Designing a minibinder against TsaC1/TsaC2

How does a small protein hold a surface that combines greasy helices, charged side chains and a strand offering backbone hydrogen bonds? That is the problem posed by this site on the 4-formylbenzenesulfonate dehydrogenase TsaC1/TsaC2 from Roseovarius sp. THAF9.

Target sequence: MLTRLLATELGDKGITANAVAPVPVDTPMVLQVHGPKDRAAWEAQIPAKRYAKPEEVASAIKFLASDDAGYINGHILNVDGGFMASGVLIR

Starting binder: SPERMARALAEAAEDFLRETPEQPDELIVLRPPDRALHAPMRRGEVALGTIARLDGSVAPITLREFIDQ

Here is the predicted structure of the unmutated complex.
């Protein structure tokens, strides 16, 4: 929602707006709030069977911020090890 | 340089992810990257789905307040 608003409002200024939508990220801070049951439930639903690494999310952000992504605007990029594909019948 | 700024944004996003226990639904990425436009992203404000008015009107929007600073 906000991503689409920014994309349409900033487009004539030569600015694109996209988003990265991750699954839980594997960090010490997340481990403090996700118990073993929460982690197991997430990993069972993610085809890759793990949380995302921080650097994996950052790499997607770097791409979307680069000139190589200059014609991608208003898109939400799932960085999720297949999570949304496993629960979504239509893309 | 655009690549240097994209790398700097990626590093800031990685720091945000390492320091934040809450899972944002979306991390918003603007191109070209601009430190002033991405400061709320580092604090999670834009990634929390805050609605912004970008036509220059000010009240009451979080992103507009950031842009005007």
């Amino acid at each position: 929602m906000l991503t689409r608003l920014l994309a349409t409002e900033l487009g004539d200024k030569g600015i694109t707006a996209n988003a990265v939508a991750p699954v839980p990220v594997d960090t010490p801070m997340v481990l403090q709030v996700h118990g073993p049951k929460d982690r197991a439930a997430w990993e069972a639903q993610i085809p890759a069977k793990r949380y995302a690494k921080p650097e994996e999310v950052a790499s997607a952000i770097k791409f979307l911020a680069s000139d190589d992504a200059g014609y991608i605007n208003g898109h939400i990029l799932n960085v999720d090890g297949g999570f949304m594909a496993s629960g979504v019948l239509i893309r | 340089s655009p690549e240097r700024m994209a790398r700097a944004l990626a590093e800031a996003a990685e720091d945000f992810l390492r320091e934040t226990p809450e899972q944002p639904d979306e991390l918003i990425v603007l191109r070209p990257p601009d430190r002033a436009l991405h400061a709320p992203m580092r604090r999670g404000e834009v990634a929390l789905g805050t609605i912004a008015r970008l036509d220059g009107s000010v009240a009451p929007i979080t992103l507009r307040e950031f842009i005007d600073q």

All structures and outcomes here are computed predictions, and none is measured. Every swap is made in the binder, and each design is compared with the reference, the best so far, beginning with the starting binder.

1. Problem: What follows from swapping alanine 6 to serine and alanine 10 to valine? Solution: Predicted binding is greatly reduced. In the reference, these first-helix alanines lie against target Ala65, Ala58 and Lys62. The new design has no reliable placement, so crowding by the branched valine is only a guess.

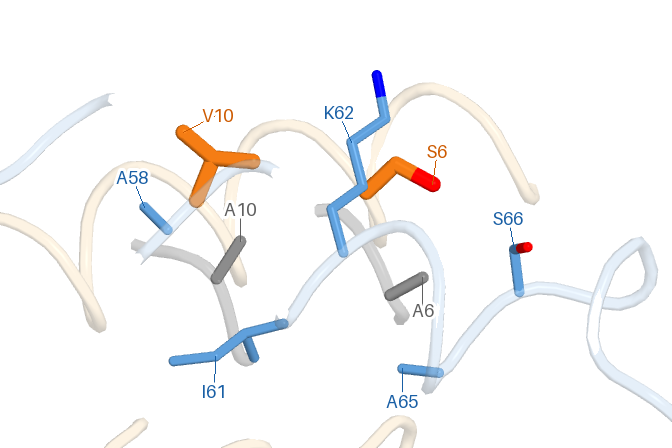
Alanine 6 to serine and alanine 10 to valine near target Ala58, Lys62 and Ala65, with old side chains gray, new ones orange and target residues blue. Only one of the repeated predictions is pictured each time, with dashes for its possible hydrogen bonds; only those that persist from model to model count as bonds in the text.

2. Problem: How do alanine 13 to leucine and leucine 54 to phenylalanine fare? Solution: The design scores far below the reference, and its position is uncertain. Ala13 meets target Ile61, where leucine may not fit. The binder's Leu54 has no lasting target contact, but its swap cannot be excluded as a cause.

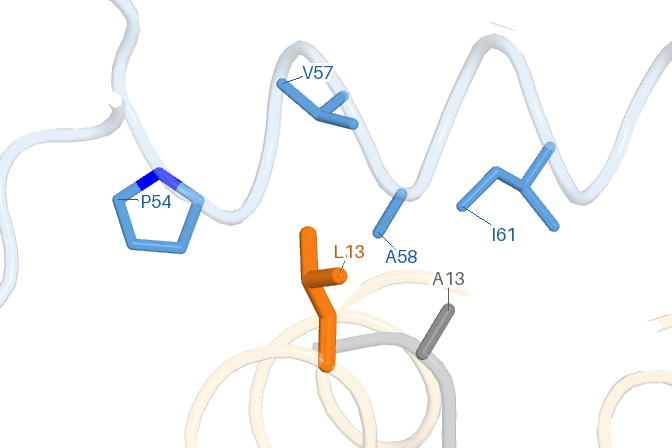
Alanine 13 to leucine near target Val57, Ala58 and Ile61.

3. Problem: What about alanine 10 to tyrosine with leucine 54 to asparagine? Solution: The pair is predicted to be damaging. Tyrosine keeps target Ala58 and Lys62 and adds Glu55 and Ser59, but the binder's Ala6 and Arg7 lose their contacts. The ring may displace the helix. Asn54 makes no consistent contact.

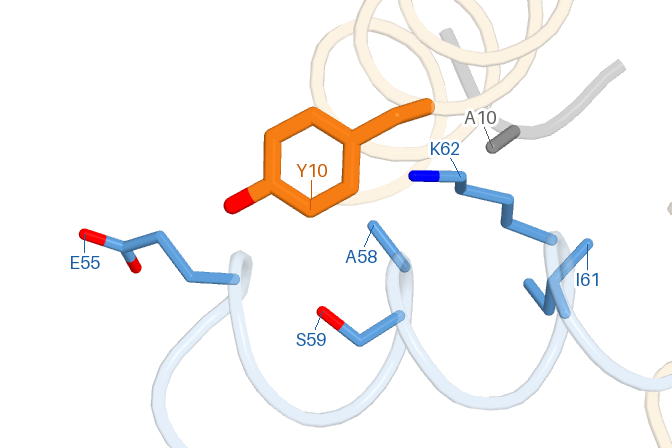
Alanine 10 to tyrosine beside target Glu55, Ala58, Ser59 and Lys62.

4. Problem: In the first strand, what do glutamate 26 to alanine and isoleucine 28 to lysine do? Solution: Predicted binding falls sharply, with no dependable arrangement. Glu26 originally hydrogen-bonds to target Thr3, while Ile28 touches target Leu2 and Leu6. Losing that bond or placing a charge among leucines could each be costly.

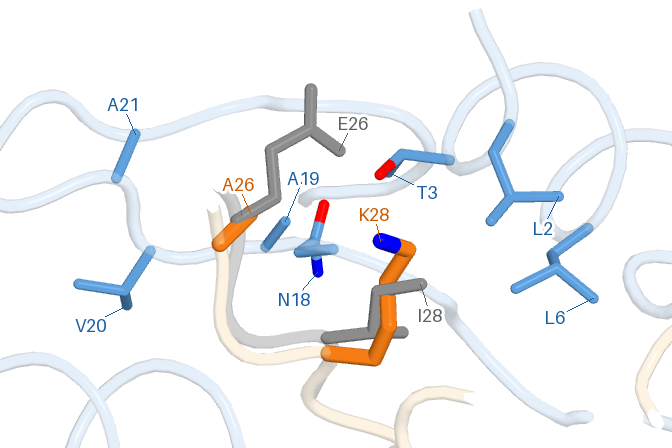
Glutamate 26 to alanine and isoleucine 28 to lysine near target Leu2, Thr3 and Leu6.

5. Problem: Where do alanine 6 to serine and leucine 27 to methionine lead? Solution: The design is predicted to bind worse. Methionine preserves the backbone bond to target Val20 and the contact with Ile61, adding Pro22. Serine trades target Ala65 for Lys62, and the binder's Ala10 leaves target Ala58, suggesting a shifted helix.

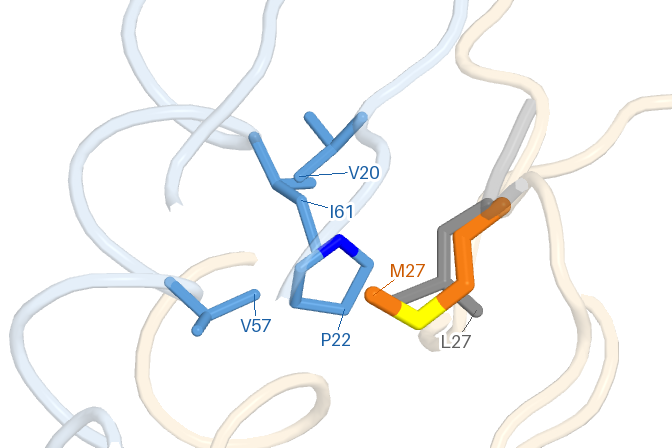
Leucine 27 to methionine beside target Val20, Pro22 and Ile61.

6. Problem: Suppose we swap alanine 10 to histidine and arginine 31 to phenylalanine? Solution: This is predicted to be severely damaging, and no trustworthy complex emerges. Phenylalanine cannot replace arginine's salt bridge to target Asp67, and histidine may crowd target Ala58 and Lys62.

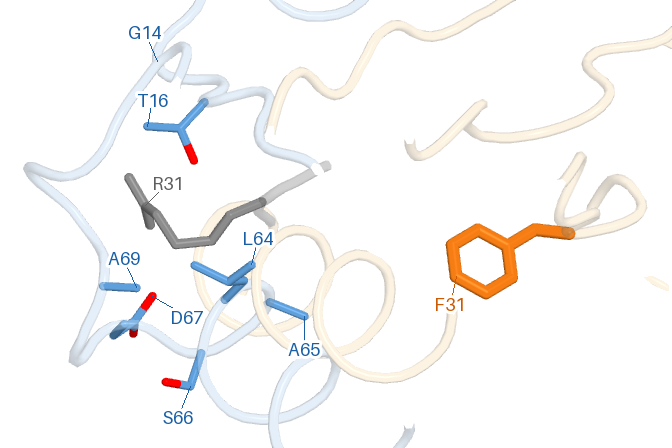
Arginine 31 to phenylalanine, overlaid on the reference pose, near target Thr16, Ala65 and Asp67.

7. Problem: What comes of valine 29 to leucine and arginine 31 to alanine? Solution: Predicted binding is reduced. The backbone bonds to target Asn18 and Thr16 survive, but leucine loses target Ala65 and alanine gives up the bridge to target Asp67. Strand pairing alone seems unable to compensate.

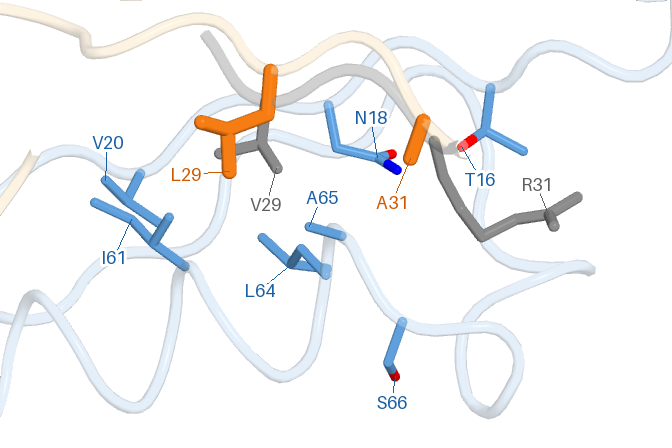
Valine 29 to leucine and arginine 31 to alanine near target Thr16, Asn18 and Ala65.

8. Problem: How does glutamate 26 to phenylalanine combine with arginine 31 to lysine? Solution: The design scores below the reference. Lysine retains the bridge to target Asp67 but loses Gly70. Phenylalanine gains target Ala21 but forfeits the hydrogen bond to Thr3. Either swap could be responsible.

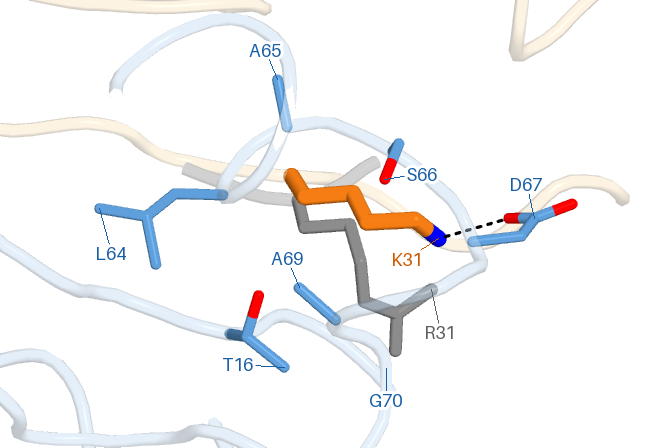
Arginine 31 to lysine near target Ser66, Asp67 and Gly70.

9. Problem: What is the effect of leucine 30 to methionine and alanine 52 to aspartate? Solution: The pair is predicted to be tolerated, scoring about level, so the reference stays. Methionine, similarly hydrophobic, takes over leucine's contact with target Ala17. Neither residue at binder position 52 steadily touches the target.

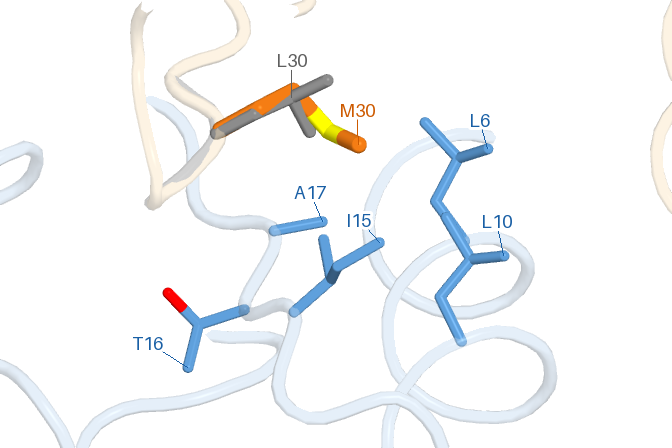
Leucine 30 to methionine near target Leu10, Ile15 and Ala17.

10. Problem: What happens with leucine 17 to serine and glutamate 26 to isoleucine? Solution: The design is predicted to bind much worse and cannot be placed reliably. Small, polar serine is a poor substitute for leucine against target Val57, and isoleucine's side chain cannot hydrogen-bond to target Thr3. Both may contribute.

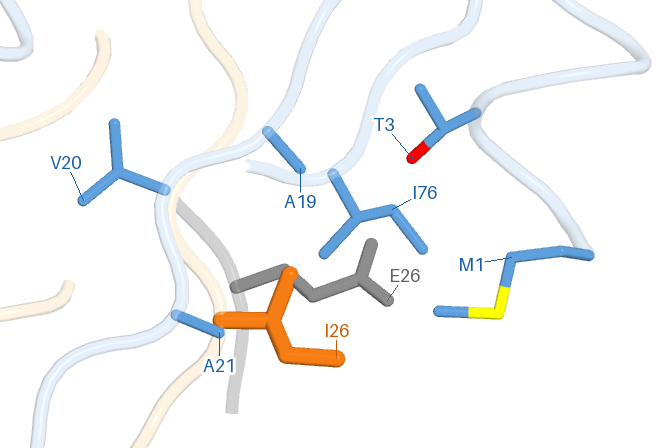
Glutamate 26 to isoleucine near target Thr3, Ala19 and Ile76.

11. Problem: How do proline 2 to serine and leucine 54 to glutamate compare? Solution: Predicted binding is greatly improved, and this design becomes the reference. Proline only grazes target Asp67, whereas serine hydrogen-bonds to it, a plausible source of the gain. Glu54 has no steady target partner, though it may act indirectly. Elsewhere, the binder's Arg31 bonds to the backbone of target Ala65 and its Ile67 reaches target Leu10, while Glu26 releases target Thr3.

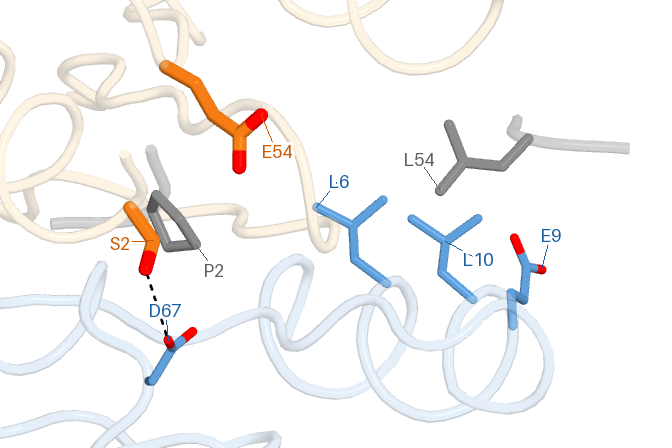
Proline 2 to serine and leucine 54 to glutamate, shown with target Leu6, Glu9, Leu10 and Asp67.

12. Problem: What do leucine 9 to alanine and glutamate 26 to glutamine bring? Solution: The design scores below the new reference. Glutamine keeps glutamate's contacts with target Ala19 and Ile76, but alanine scarcely reaches target Ile61. Lost hydrophobic contact is a possible explanation.

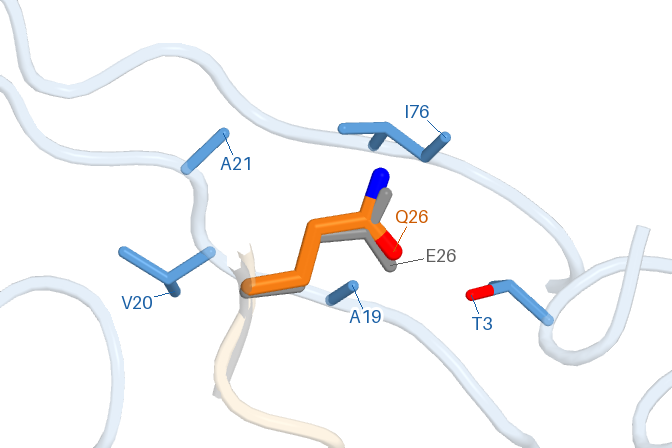
Glutamate 26 to glutamine near target Ala19, Val20 and Ile76.

13. Problem: And glutamate 26 to glutamine with proline 33 to arginine? Solution: Predicted binding drops steeply. Glutamine again keeps target Ala19 and Ile76, and arginine, like proline, merely brushes target Gly14. The contacts do not explain the loss.

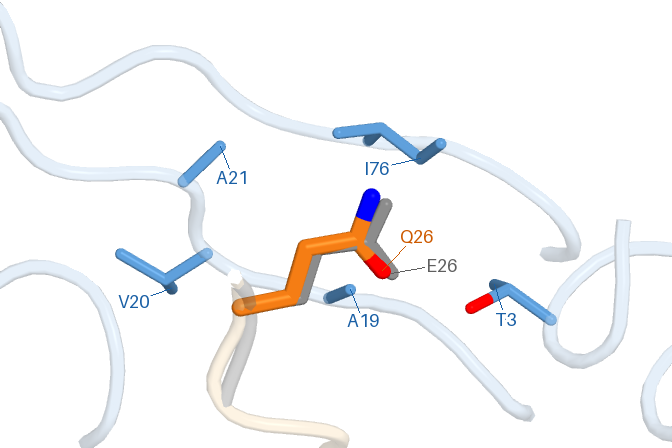
Glutamate 26 to glutamine near target Thr3, Ala19 and Ile76.

14. Problem: What results from alanine 6 to tyrosine and isoleucine 28 to valine? Solution: The swaps are predicted to be very damaging. Tyrosine hydrogen-bonds to target Asp67, but the bond from the binder's Ser2 disappears, perhaps through competition. The shorter valine also loses its hold on target Leu2.

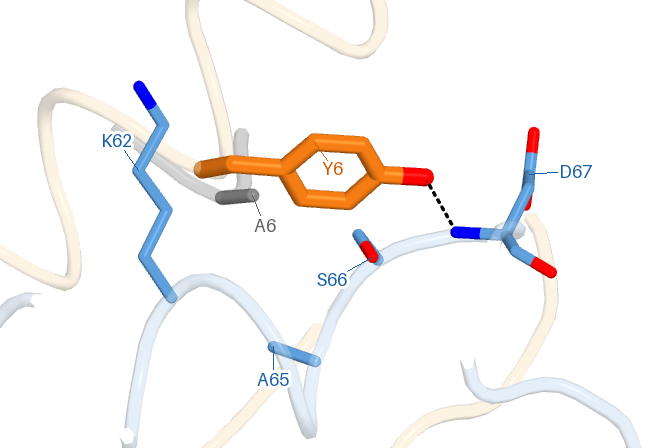
Alanine 6 to tyrosine beside target Lys62, Ala65, Ser66 and Asp67.

15. Problem: How about histidine 38 to tryptophan and leucine 48 to glutamate? Solution: The pair is predicted to be advantageous and is carried forward. Tryptophan, like histidine, only skims target Ile61, and binder position 48 has no regular contact. The binder's Leu63 gains target Leu6, but its Leu9 and Ala13 leave target Ile61 and its Ile67 leaves target Leu10. These changes give no clear reason for the gain.

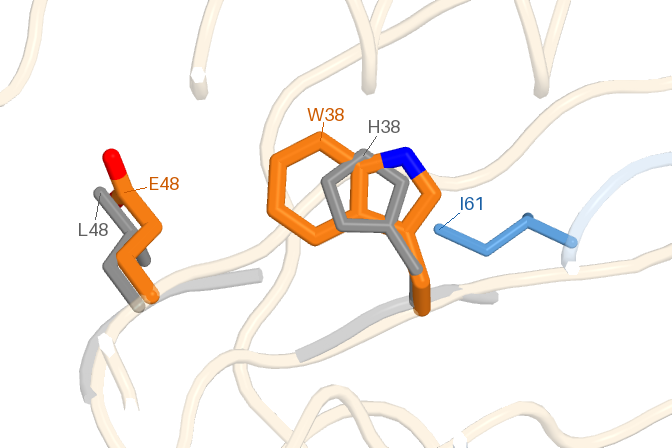
Histidine 38 to tryptophan and leucine 48 to glutamate, shown with target Ile61.

16. Problem: What do serine 2 to tyrosine and glutamine 23 to isoleucine change? Solution: The design scores far below the reference. Isoleucine keeps glutamine's contacts with target Val25 and Val30. Tyrosine touches target Asp67 without serine's hydrogen bond, and the binder's Arg31 loses its bond to target Ala65. Weakened polar anchoring is the likelier cause.

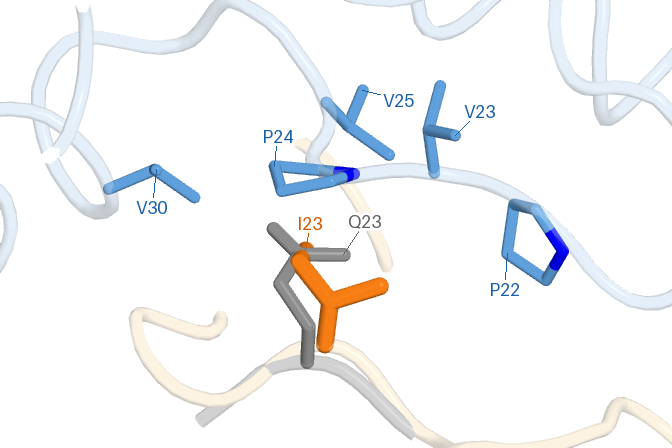
Glutamine 23 to isoleucine near target Val25 and Val30.

17. Problem: What follows from glutamate 26 to glutamine with proline 32 to glycine? Solution: The design is predicted to bind better and becomes the reference. Glutamine extends the contact with target Ala19 to Ala21 and Ile76, while glycine loosens proline's contact with target Ile15. The binder's Leu27 gains target Pro22, and its Ile67 regains target Leu10. Glycine's flexibility may let the strand settle. Glutamine also appears in two lower-scoring designs, so it cannot be credited alone.

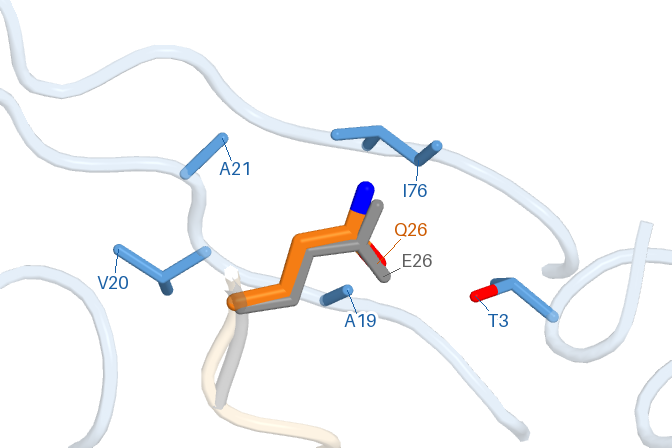
Glutamate 26 to glutamine beside target Ala19, Ala21 and Ile76.

The best design carries Ser2, Gln26, Gly32, Trp38, Glu48 and Glu54. It is predicted to bind far better than the start, with a confidently modelled interface.

Final binder: SSERMARALAEAAEDFLRETPEQPDQLIVLRGPDRALWAPMRRGEVAEGTIAREDGSVAPITLREFIDQ

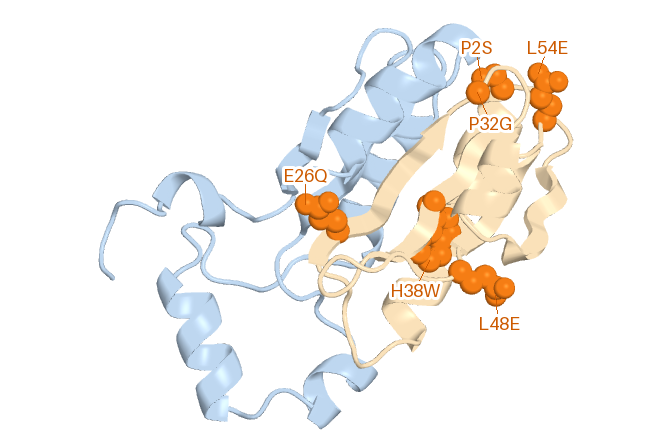
The final complex, with the target pale blue, the binder pale orange and side chains that differ from the start as orange spheres.

What does this target want? The predictions favor a binder strand whose Leu27, Val29 and Arg31 pair through their backbones with target Val20, Asn18 and Thr16. They favor hydrophobic side chains at binder positions 27 to 30, a small hydrogen-bonding serine at 2 and arginine at 31, the last two both engaging target Asp67. Along the binder's first helix, they favor alanines at 6, 10 and 13, with leucines at 9 and 17. Binder Arg18 bridges to target Glu55, and binder Leu63 and Ile67 cover target Leu6 and Leu10, though these positions are never swapped.

Because swaps come in pairs, the warnings are inferences. The predictions disfavor enlarging those alanines, shrinking the hydrophobic anchors, placing charge at binder position 28 and giving up either bond to target Asp67, even where a larger side chain makes new contacts.